Nanobody design against a GOLPH3/VPS74 family protein

The binder covers a largely helical surface of a GOLPH3/VPS74 family protein from Cellulosimicrobium cellulans. Alanine, valine and leucine make up much of this surface, alongside several loops and a few charged side chains.

Target sequence: MLILEDYLLLTLDDATGKAVVDSSYREQVAAGALLVELALLGRADLAGDGDGGRVGRIVVRDASPTGNGLLDEALDVVRSKEGAKPKALVGPIAKLKPAARAVASLADRGVLRREEGRVLGIFPTTRWPAADSRHEDAVRGDLWRVLVGGEQPGERTAALVAILAATGQAGRV

Starting nanobody (VHH): QVQLQESGGGLVQAGGSLRLSCAASGSISNFLSLTWYRQAPGKQREWVATMLLGFLELYASSVEGRFTLSRDNAKNTVYLQMNSLKPEDTAVYYCNLILGSSIYWGQGTQVTVSS

The predicted pose of the binder on its target:
Amino acid sequence: MLILEDYLLLTLDDATGKAVVDSSYREQVAAGALLVELALLGRADLAGDGDGGRVGRIVVRDASPTGNGLLDEALDVVRSKEGAKPKALVGPIAKLKPAARAVASLADRGVLRREEGRVLGIFPTTRWPAADSRHEDAVRGDLWRVLVGGEQPGERTAALVAILAATGQAGRV
Amino acid sequence: QVQLQESGGGLVQAGGSLRLSCAASGSISNFLSLTWYRQAPGKQREWVATMLLGFLELYASSVEGRFTLSRDNAKNTVYLQMNSLKPEDTAVYYCNLILGSSIYWGQGTQVTVSS
């Protein structure tokens, strides 16, 4: 499971299958989640004093494939922007539609289900209710132990808290 | 352990500018996130902006285009530049830092925008 996938599971309303987060930000947040995961996997970083470039610019630490197609596409964007300011990554990665692709992937894997419907009897809509909530429930349990119980988070849980905080969603989970 | 100190708040006329600082007592070069929240009297705490992974800048729609994050690595400080301020921006502004697996809060700084 990608960090992006955990974020999407937590921020979709289980009963309605609708996103709780404004759709205009969803792909930007998804780009952020992919970048967080690339950083935790040791693929991407920011230049420090010893890197020979300008401090705070994009550096690729390891260009090897991650084994995930979406992450590898995001890594390709990171490689193409090496040496640039990090904010230059958000637009190009968001254009990959990572949130929409991740939701579809979760449905293909039986975690969500695709539900076609209509509004006003004629306008098609698509909803993504939970088909299997067991992983989402486990992730919520981990978050609760950290946010309420005071446990020290692992790297993945800390990253998820940061992304939820970045969209104002930490209190809703 | 890291301590956070917000500063730069104050009283300003609508349309004016302020720069808030969130200064850490130790190195934050590798922070996971630094987030600004604000809370007006009688309101729930509201997300304002986040610098994720030390570089990815995300903004609430209410402030996008008016507020800008930046950092000074030498001073272990993240800034929130607030331009075109409106009375509805009046609040106590808090910074939150996630560094490694630890979560830190500052005490807040008051911003008051008069009409």

Every gain, loss or tie described here is a computed estimate rather than a measurement, as is every structure. Residues are numbered sequentially along each chain, not by an antibody scheme. Each step edits the template, meaning the best design so far, and edited residues always belong to the binder.

Step 1. Problem: G100 in CDR3 only grazes target A158. What does G100R do? Solution: It gives a far better predicted binder, which becomes the template. The arginine forms a salt bridge with target E155, lies against L40 and hydrogen-bonds to the backbone of A39. Although binder L32 loses target A162, a long side chain with a positive tip probably gains much by reaching partners that glycine cannot.

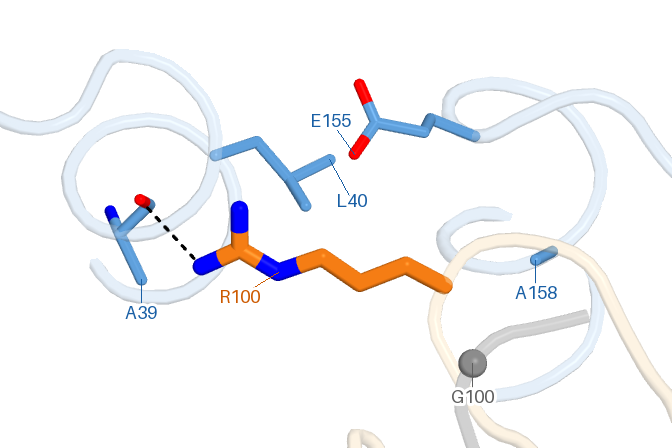
G100R, with the old residue in gray, the new one in orange and target A39, L40, E155 and A158 in blue. These views use one predicted model apiece and draw its polar contacts as dashes; only those that persist from model to model count as bonds in the text.

Step 2. Problem: S33 in CDR1 touches target A162, and L52 in CDR2 touches target G32, V36 and A162. How does S33I+L52I fare? Solution: This is a far poorer predicted binder, and the template stays. The complex cannot be modelled with confidence, so no contacts explain the loss, and neither edit can be blamed alone.

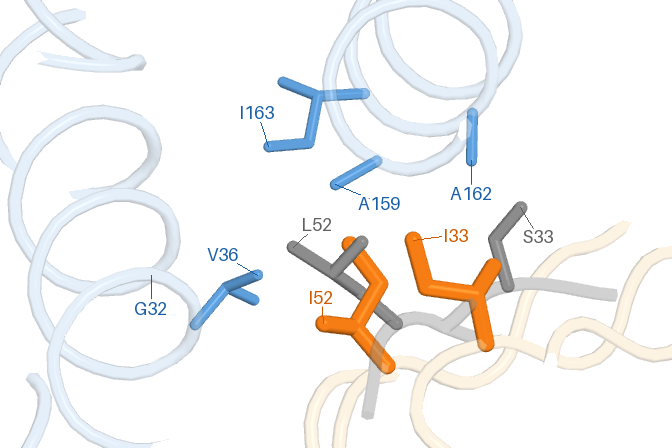
S33I+L52I beside target G32, V36, A159, A162 and I163.

Step 3. Problem: I98 in CDR3 rests against target A158, V161 and A162. What follows from I98V? Solution: The design is a better predicted binder, and V98 is carried forward. Valine keeps both alanines and gives up V161. The shorter side chain may fit more comfortably against this helix, though the contacts alone do not explain the gain.

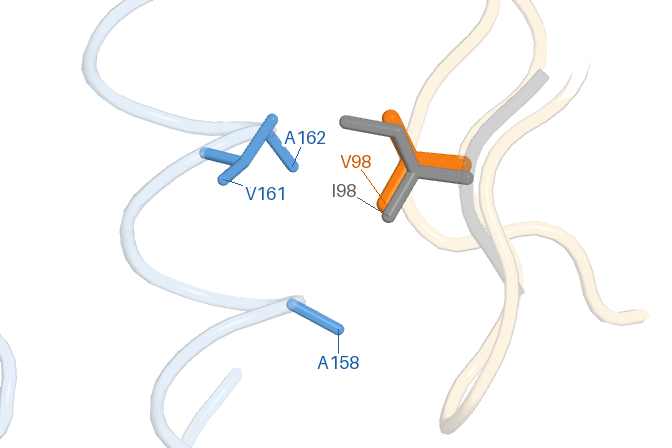
I98V with target A158, V161 and A162.

Step 4. Problem: In CDR2, L53 touches target L35 and V36, F55 touches target P86 and K87, and E57 forms a salt bridge with that lysine. S101 in CDR3 skims target Q152, P153 and A158. What comes of L53I+F55R+E57D+S101Y? Solution: A far poorer predicted binder results, and all the edits are dropped. Y101 gains a hydrogen bond to target E155, but I53 keeps only V36, R55 hardly reaches K87 and D57 has no lasting contact. Lost nonpolar contact and a positive charge near the lysine may contribute, but no edit is isolated.

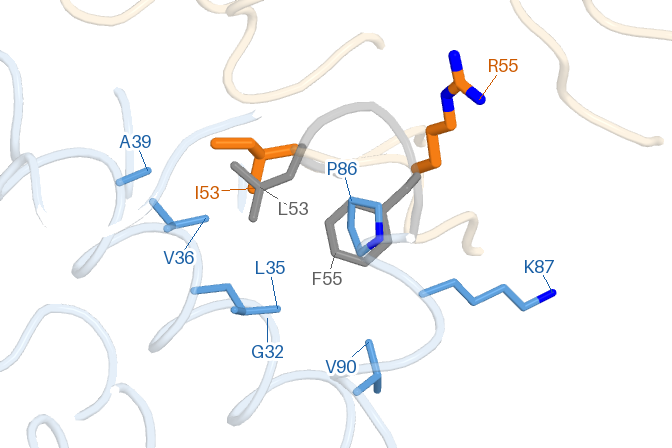
L53I and F55R near target L35, V36, P86 and K87.

Step 5. Problem: L32 in CDR1 sits against target A158 and A159. How does L32M compare? Solution: It is a far poorer predicted binder, so leucine stays. Methionine keeps both alanines and adds target L40, while binder R100 loses its hydrogen bond to target A39. Target Y25 also trades binder L58 for W47. The longer side chain may intrude where the arginine lies.

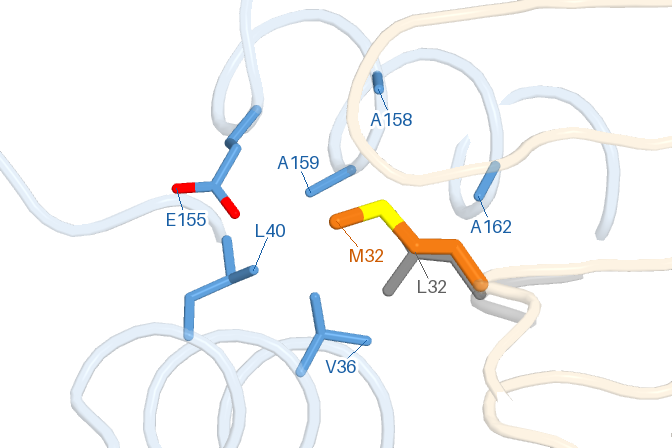
L32M among target L40, E155, A158 and A159.

Step 6. Problem: T50 in CDR2 contacts target A166. What is the effect of T50I? Solution: The edit makes a far poorer predicted binder and is discarded. Isoleucine touches target A165 as well as A166, but binder L52 loses target G32 and V36. Extra bulk may prop the surfaces apart, and the missing hydroxyl could also matter.

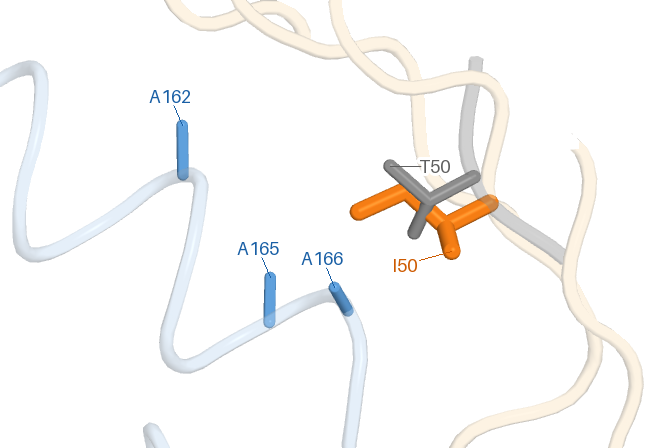
T50I beside target A162, A165 and A166.

Step 7. Problem: S102 in CDR3 brushes target P153. What does S102T change? Solution: The result is a poorer predicted binder, and serine remains. Threonine makes only glancing contact with target Q152 and P153, and binder W47 gains target Y25. These small shifts do not explain the decline.

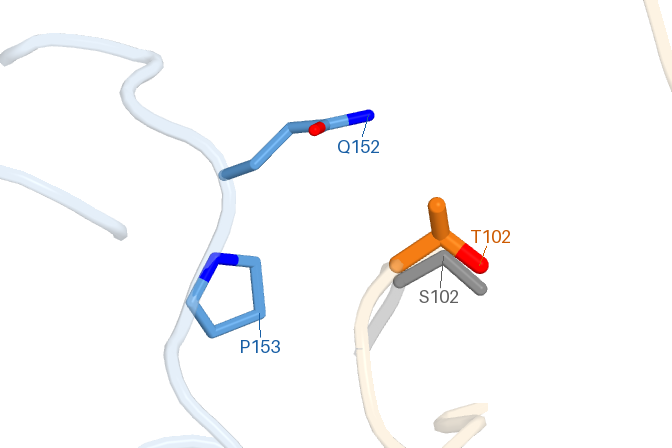
S102T with target Q152 and P153.

Step 8. Problem: T50 touches target A166, while R100 engages target A39, L40 and E155. Where does T50L+R100I stand? Solution: It is a far poorer predicted binder and is set aside. No reliable placement on the target emerges. Isoleucine cannot form a salt bridge and leucine enlarges position 50, so either or both could be responsible.

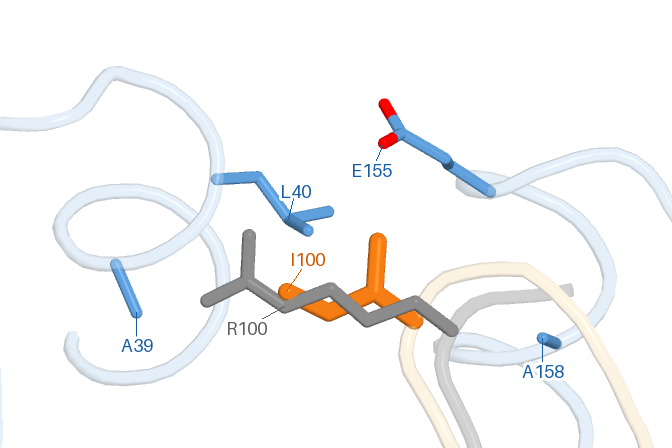
R100I with target A39, L40, E155 and A158.

Step 9. Problem: L52 spans two target helices, touching G32 and V36 on one and A162 on the other. What happens with L52M? Solution: The template keeps leucine, as this is a poorer predicted binder. Methionine retains target G32 but exchanges V36 and A162 for I163 and A166. Its flexible, unbranched chain probably fills this space less well.

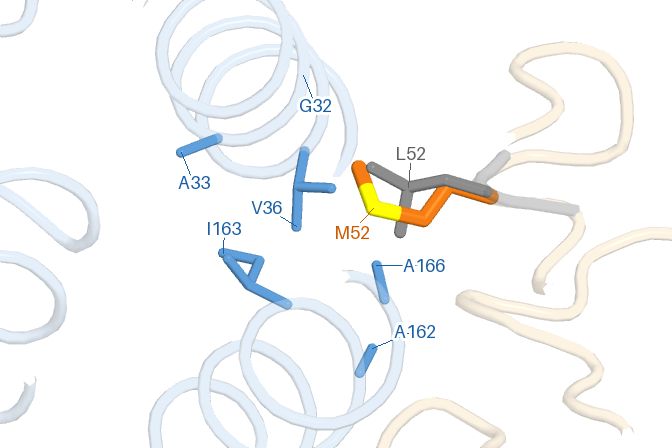
L52M among target G32, V36, A162, I163 and A166.

Step 10. Problem: I103 in CDR3 lies against target P153 and V161. How does I103L fare? Solution: It is about as good a predicted binder as the template, which is retained. Leucine keeps both contacts and adds a backbone hydrogen bond to target Q152, with no evident benefit. Either isomer seems able to cover this nonpolar patch.

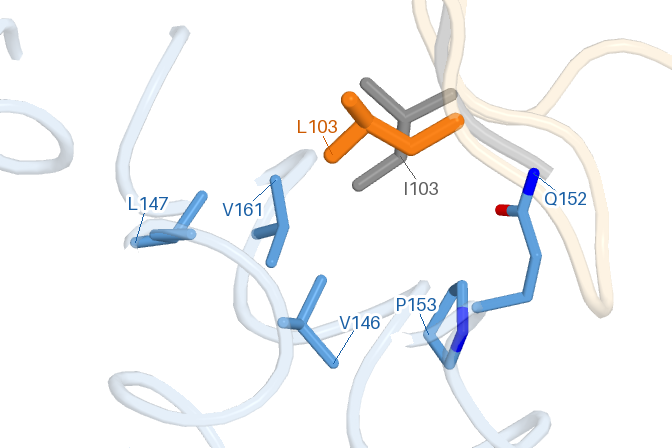
I103L near target V146, L147, Q152, P153 and V161.

Step 11. Problem: E57 forms a salt bridge with target K87. What does E57W bring? Solution: It yields a poorer predicted binder and is not kept. Tryptophan leans on the lysine without pairing with its charge, while binder L53 loses target L35 and binder F55 loses K87. Aromatic contact apparently does not make up for these losses.

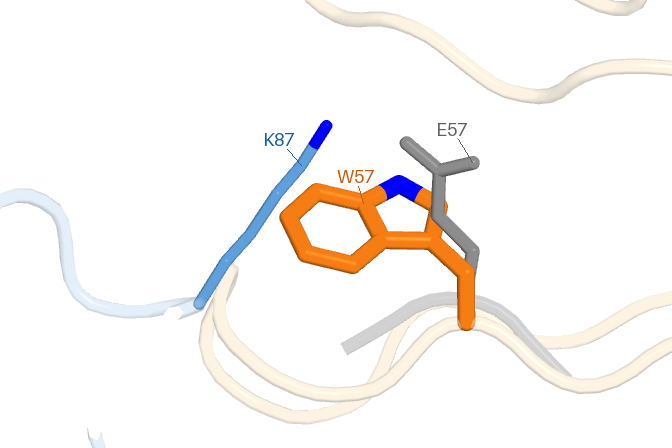
E57W beside target K87.

Step 12. Problem: Y59 in CDR2 lightly touches target Y25, and R100 meets target A39, L40 and E155. What is the outcome of Y59F+R100M? Solution: The pair gives a far poorer predicted binder and is dropped. F59 has no persistent contact, though binder L52 gains target I163. M100 still lies along target L40 and E155 but lacks the salt bridge and the hydrogen bond to A39. This suggests that charge matters as well as length, although Y59F may share the blame.

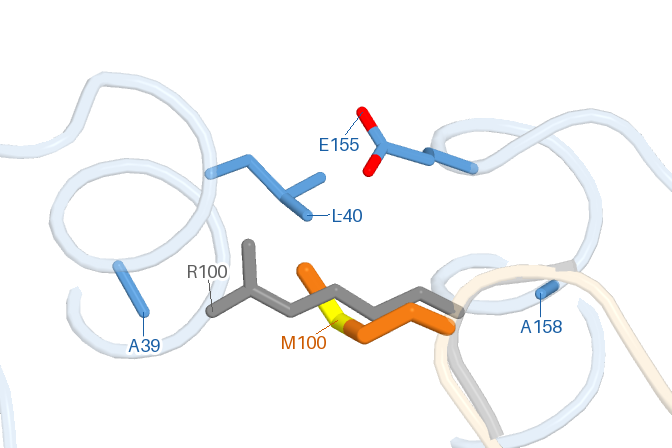
R100M with target A39, L40, E155 and A158.

Step 13. Problem: L52 contacts target G32, V36 and A162. How does L52T compare? Solution: A far poorer predicted binder emerges, leaving the template unchanged. Threonine only skims target A162 and A166. Binder T50 gains target A165, but binder W47, L53 and L56 lose target A166, L35 and V90, respectively. A short polar side chain probably underfills the space between the helices and loosens its neighbours.

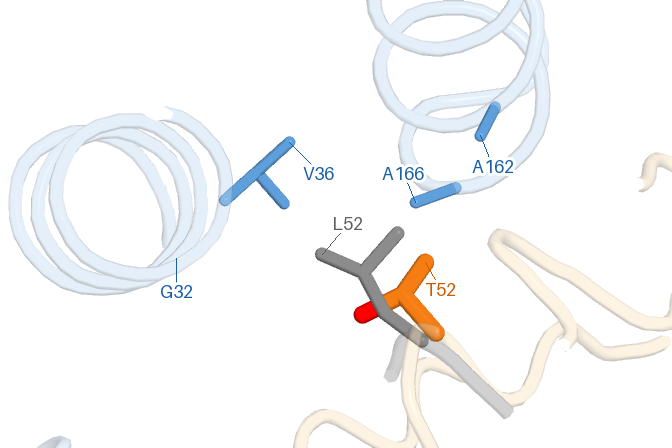
L52T near target G32, V36, A162 and A166.

Step 14. Problem: Binder L32 touches target A158 and A159. What does L32F do? Solution: It makes a poorer predicted binder, and leucine is kept. The ring touches the same alanines, but binder L52 swaps target G32 and V36 for I163, and R100 loses its bond to target A39. As with methionine, a larger side chain seems to disturb nearby residues.

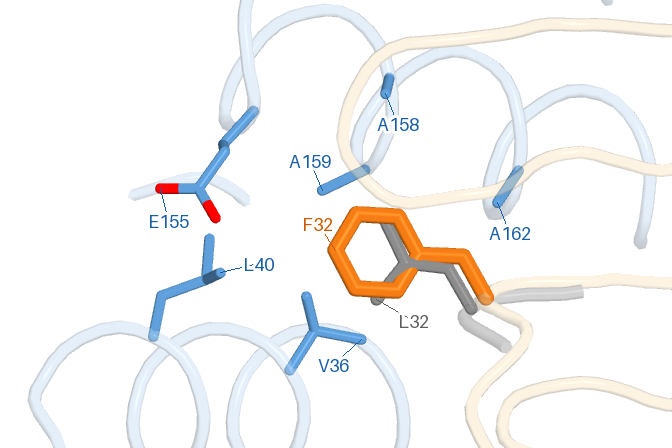
L32F among target V36, L40, A158 and A159.

Step 15. Problem: S29 in CDR1 and G54 in CDR2 have no stable target contact, E57 pairs with target K87, and L58 in CDR2 touches target Y25. What comes of S29R+G54P+E57D+L58T? Solution: This is a better predicted binder, and all four edits enter the template. R29 hydrogen-bonds to the backbone of target L46, P54 meets target L46 and P86, and D57 keeps the salt bridge. T58 retains Y25 and hydrogen-bonds to the backbone of target A166. Binder T50 and L52 gain contact with the helix bearing A166, while binder L53 loses target L35 and F55 loses target K87. New hydrogen bonds and a loop stiffened by proline may help, but the credit cannot be divided.

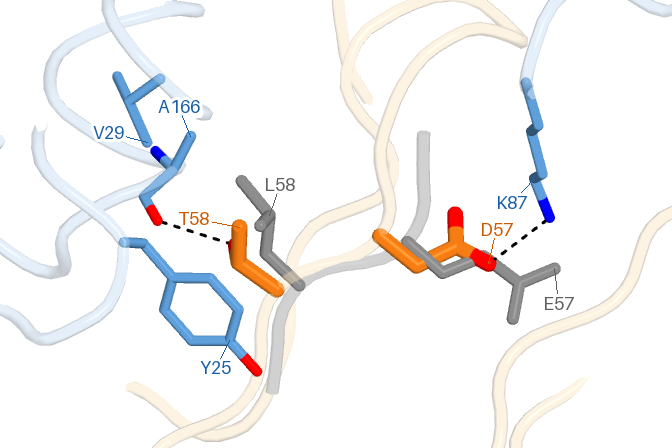
L58T and E57D with target Y25, V29, K87 and A166.

Step 16. Problem: L53 now touches target V36, and F55 touches target L35 and P86. How does L53G+F55V fare? Solution: The design is a better predicted binder and becomes the template. G53 makes no lasting contact and binder L52 loses target V36, but V55 keeps L35 and P86 and adds target V90. Together, the smaller residues may let the loop settle more easily around binder P54.

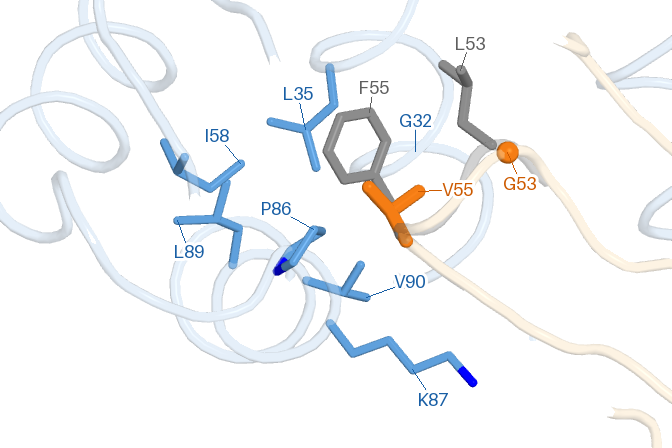
L53G+F55V near target G32, L35, P86 and V90.

Step 17. Problem: L99 in CDR3 just reaches target A158. What is the effect of L99K? Solution: It is neither a better nor a poorer predicted binder to any clear degree, so L99 stays. Lysine makes the same faint contact, suggesting that this side chain contributes little to the interface.

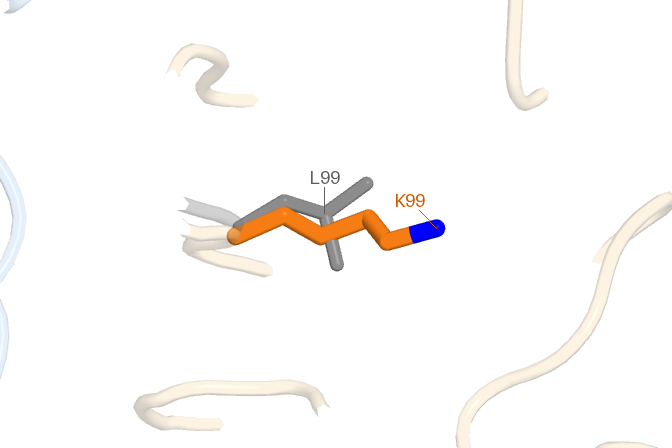
L99K, with no target residue near enough to be drawn.

Step 18. Problem: V55 touches target L35, P86 and V90, and T58 engages target Y25 and A166. R100 meets target L40 and E155, and S102 grazes target Q152 and P153. What follows from V55F+T58L+R100G+S102T? Solution: The result is a far poorer predicted binder, and the template stands. F55 trades target V90 for V36, L58 loses Y25 and the hydrogen bond to A166, and G100 merely brushes target A158. T102 gains a hydrogen bond to Q152. Steps 1 and 7 suggest that R100G and S102T contribute to the loss, though neither is isolated here.

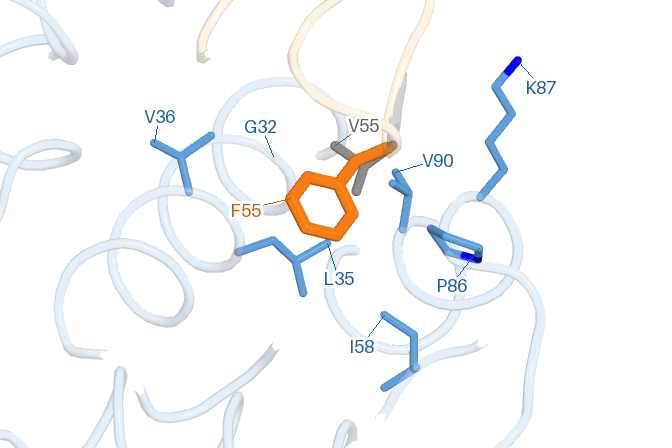
V55F among target L35, V36, P86 and V90.

The best design overall is the template from step 16, a far better predicted binder than the start, with a confidently modelled interface. It carries S29R+L53G+G54P+F55V+E57D+L58T+I98V+G100R.

Final sequence: QVQLQESGGGLVQAGGSLRLSCAASGSIRNFLSLTWYRQAPGKQREWVATMLGPVLDTYASSVEGRFTLSRDNAKNTVYLQMNSLKPEDTAVYYCNLVLRSSIYWGQGTQVTVSS

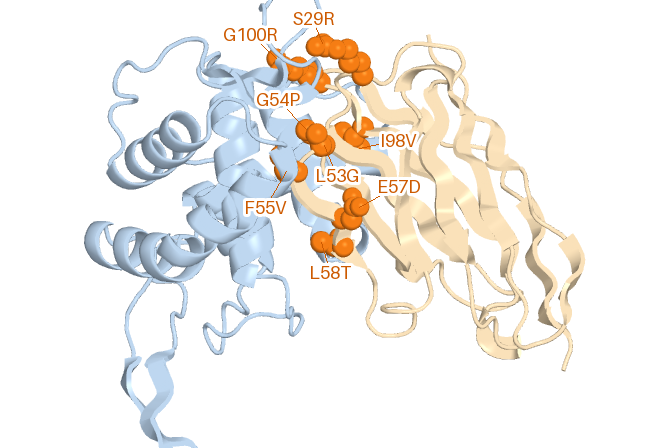
The whole final complex, with the target in pale blue, the binder in pale orange and side chains that differ from the start as orange spheres.

Against this target, the predictions favor modestly sized side chains over the alanine-rich helix running through target A158 to A166. Binder L32, T50, L52 and V98 cover it, with isoleucine or leucine at 103 against target P153 and V161. Around this core they favor complementary charges: above all arginine at binder 100, reaching target L40 and E155, and also an acidic residue at 57 facing target K87.

In CDR2, the predictions favor a compact G53, P54 and V55 loop, which together with L56 covers target L35, L46, P86 and V90. They also favor T58, which bonds to the target backbone, though the evidence for these CDR2 edits comes only from combinations. Binder W47 adds a hydrogen bond to the backbone of target A165, while binder Y59 and E64 bond to target Y25.

The predictions argue against enlarging binder positions 32 or 50, replacing leucine at 52, putting threonine at 102, or removing the charge at 57 or 100. On this surface, a new contact seems to be worth little if the side chain that makes it unsettles its neighbours.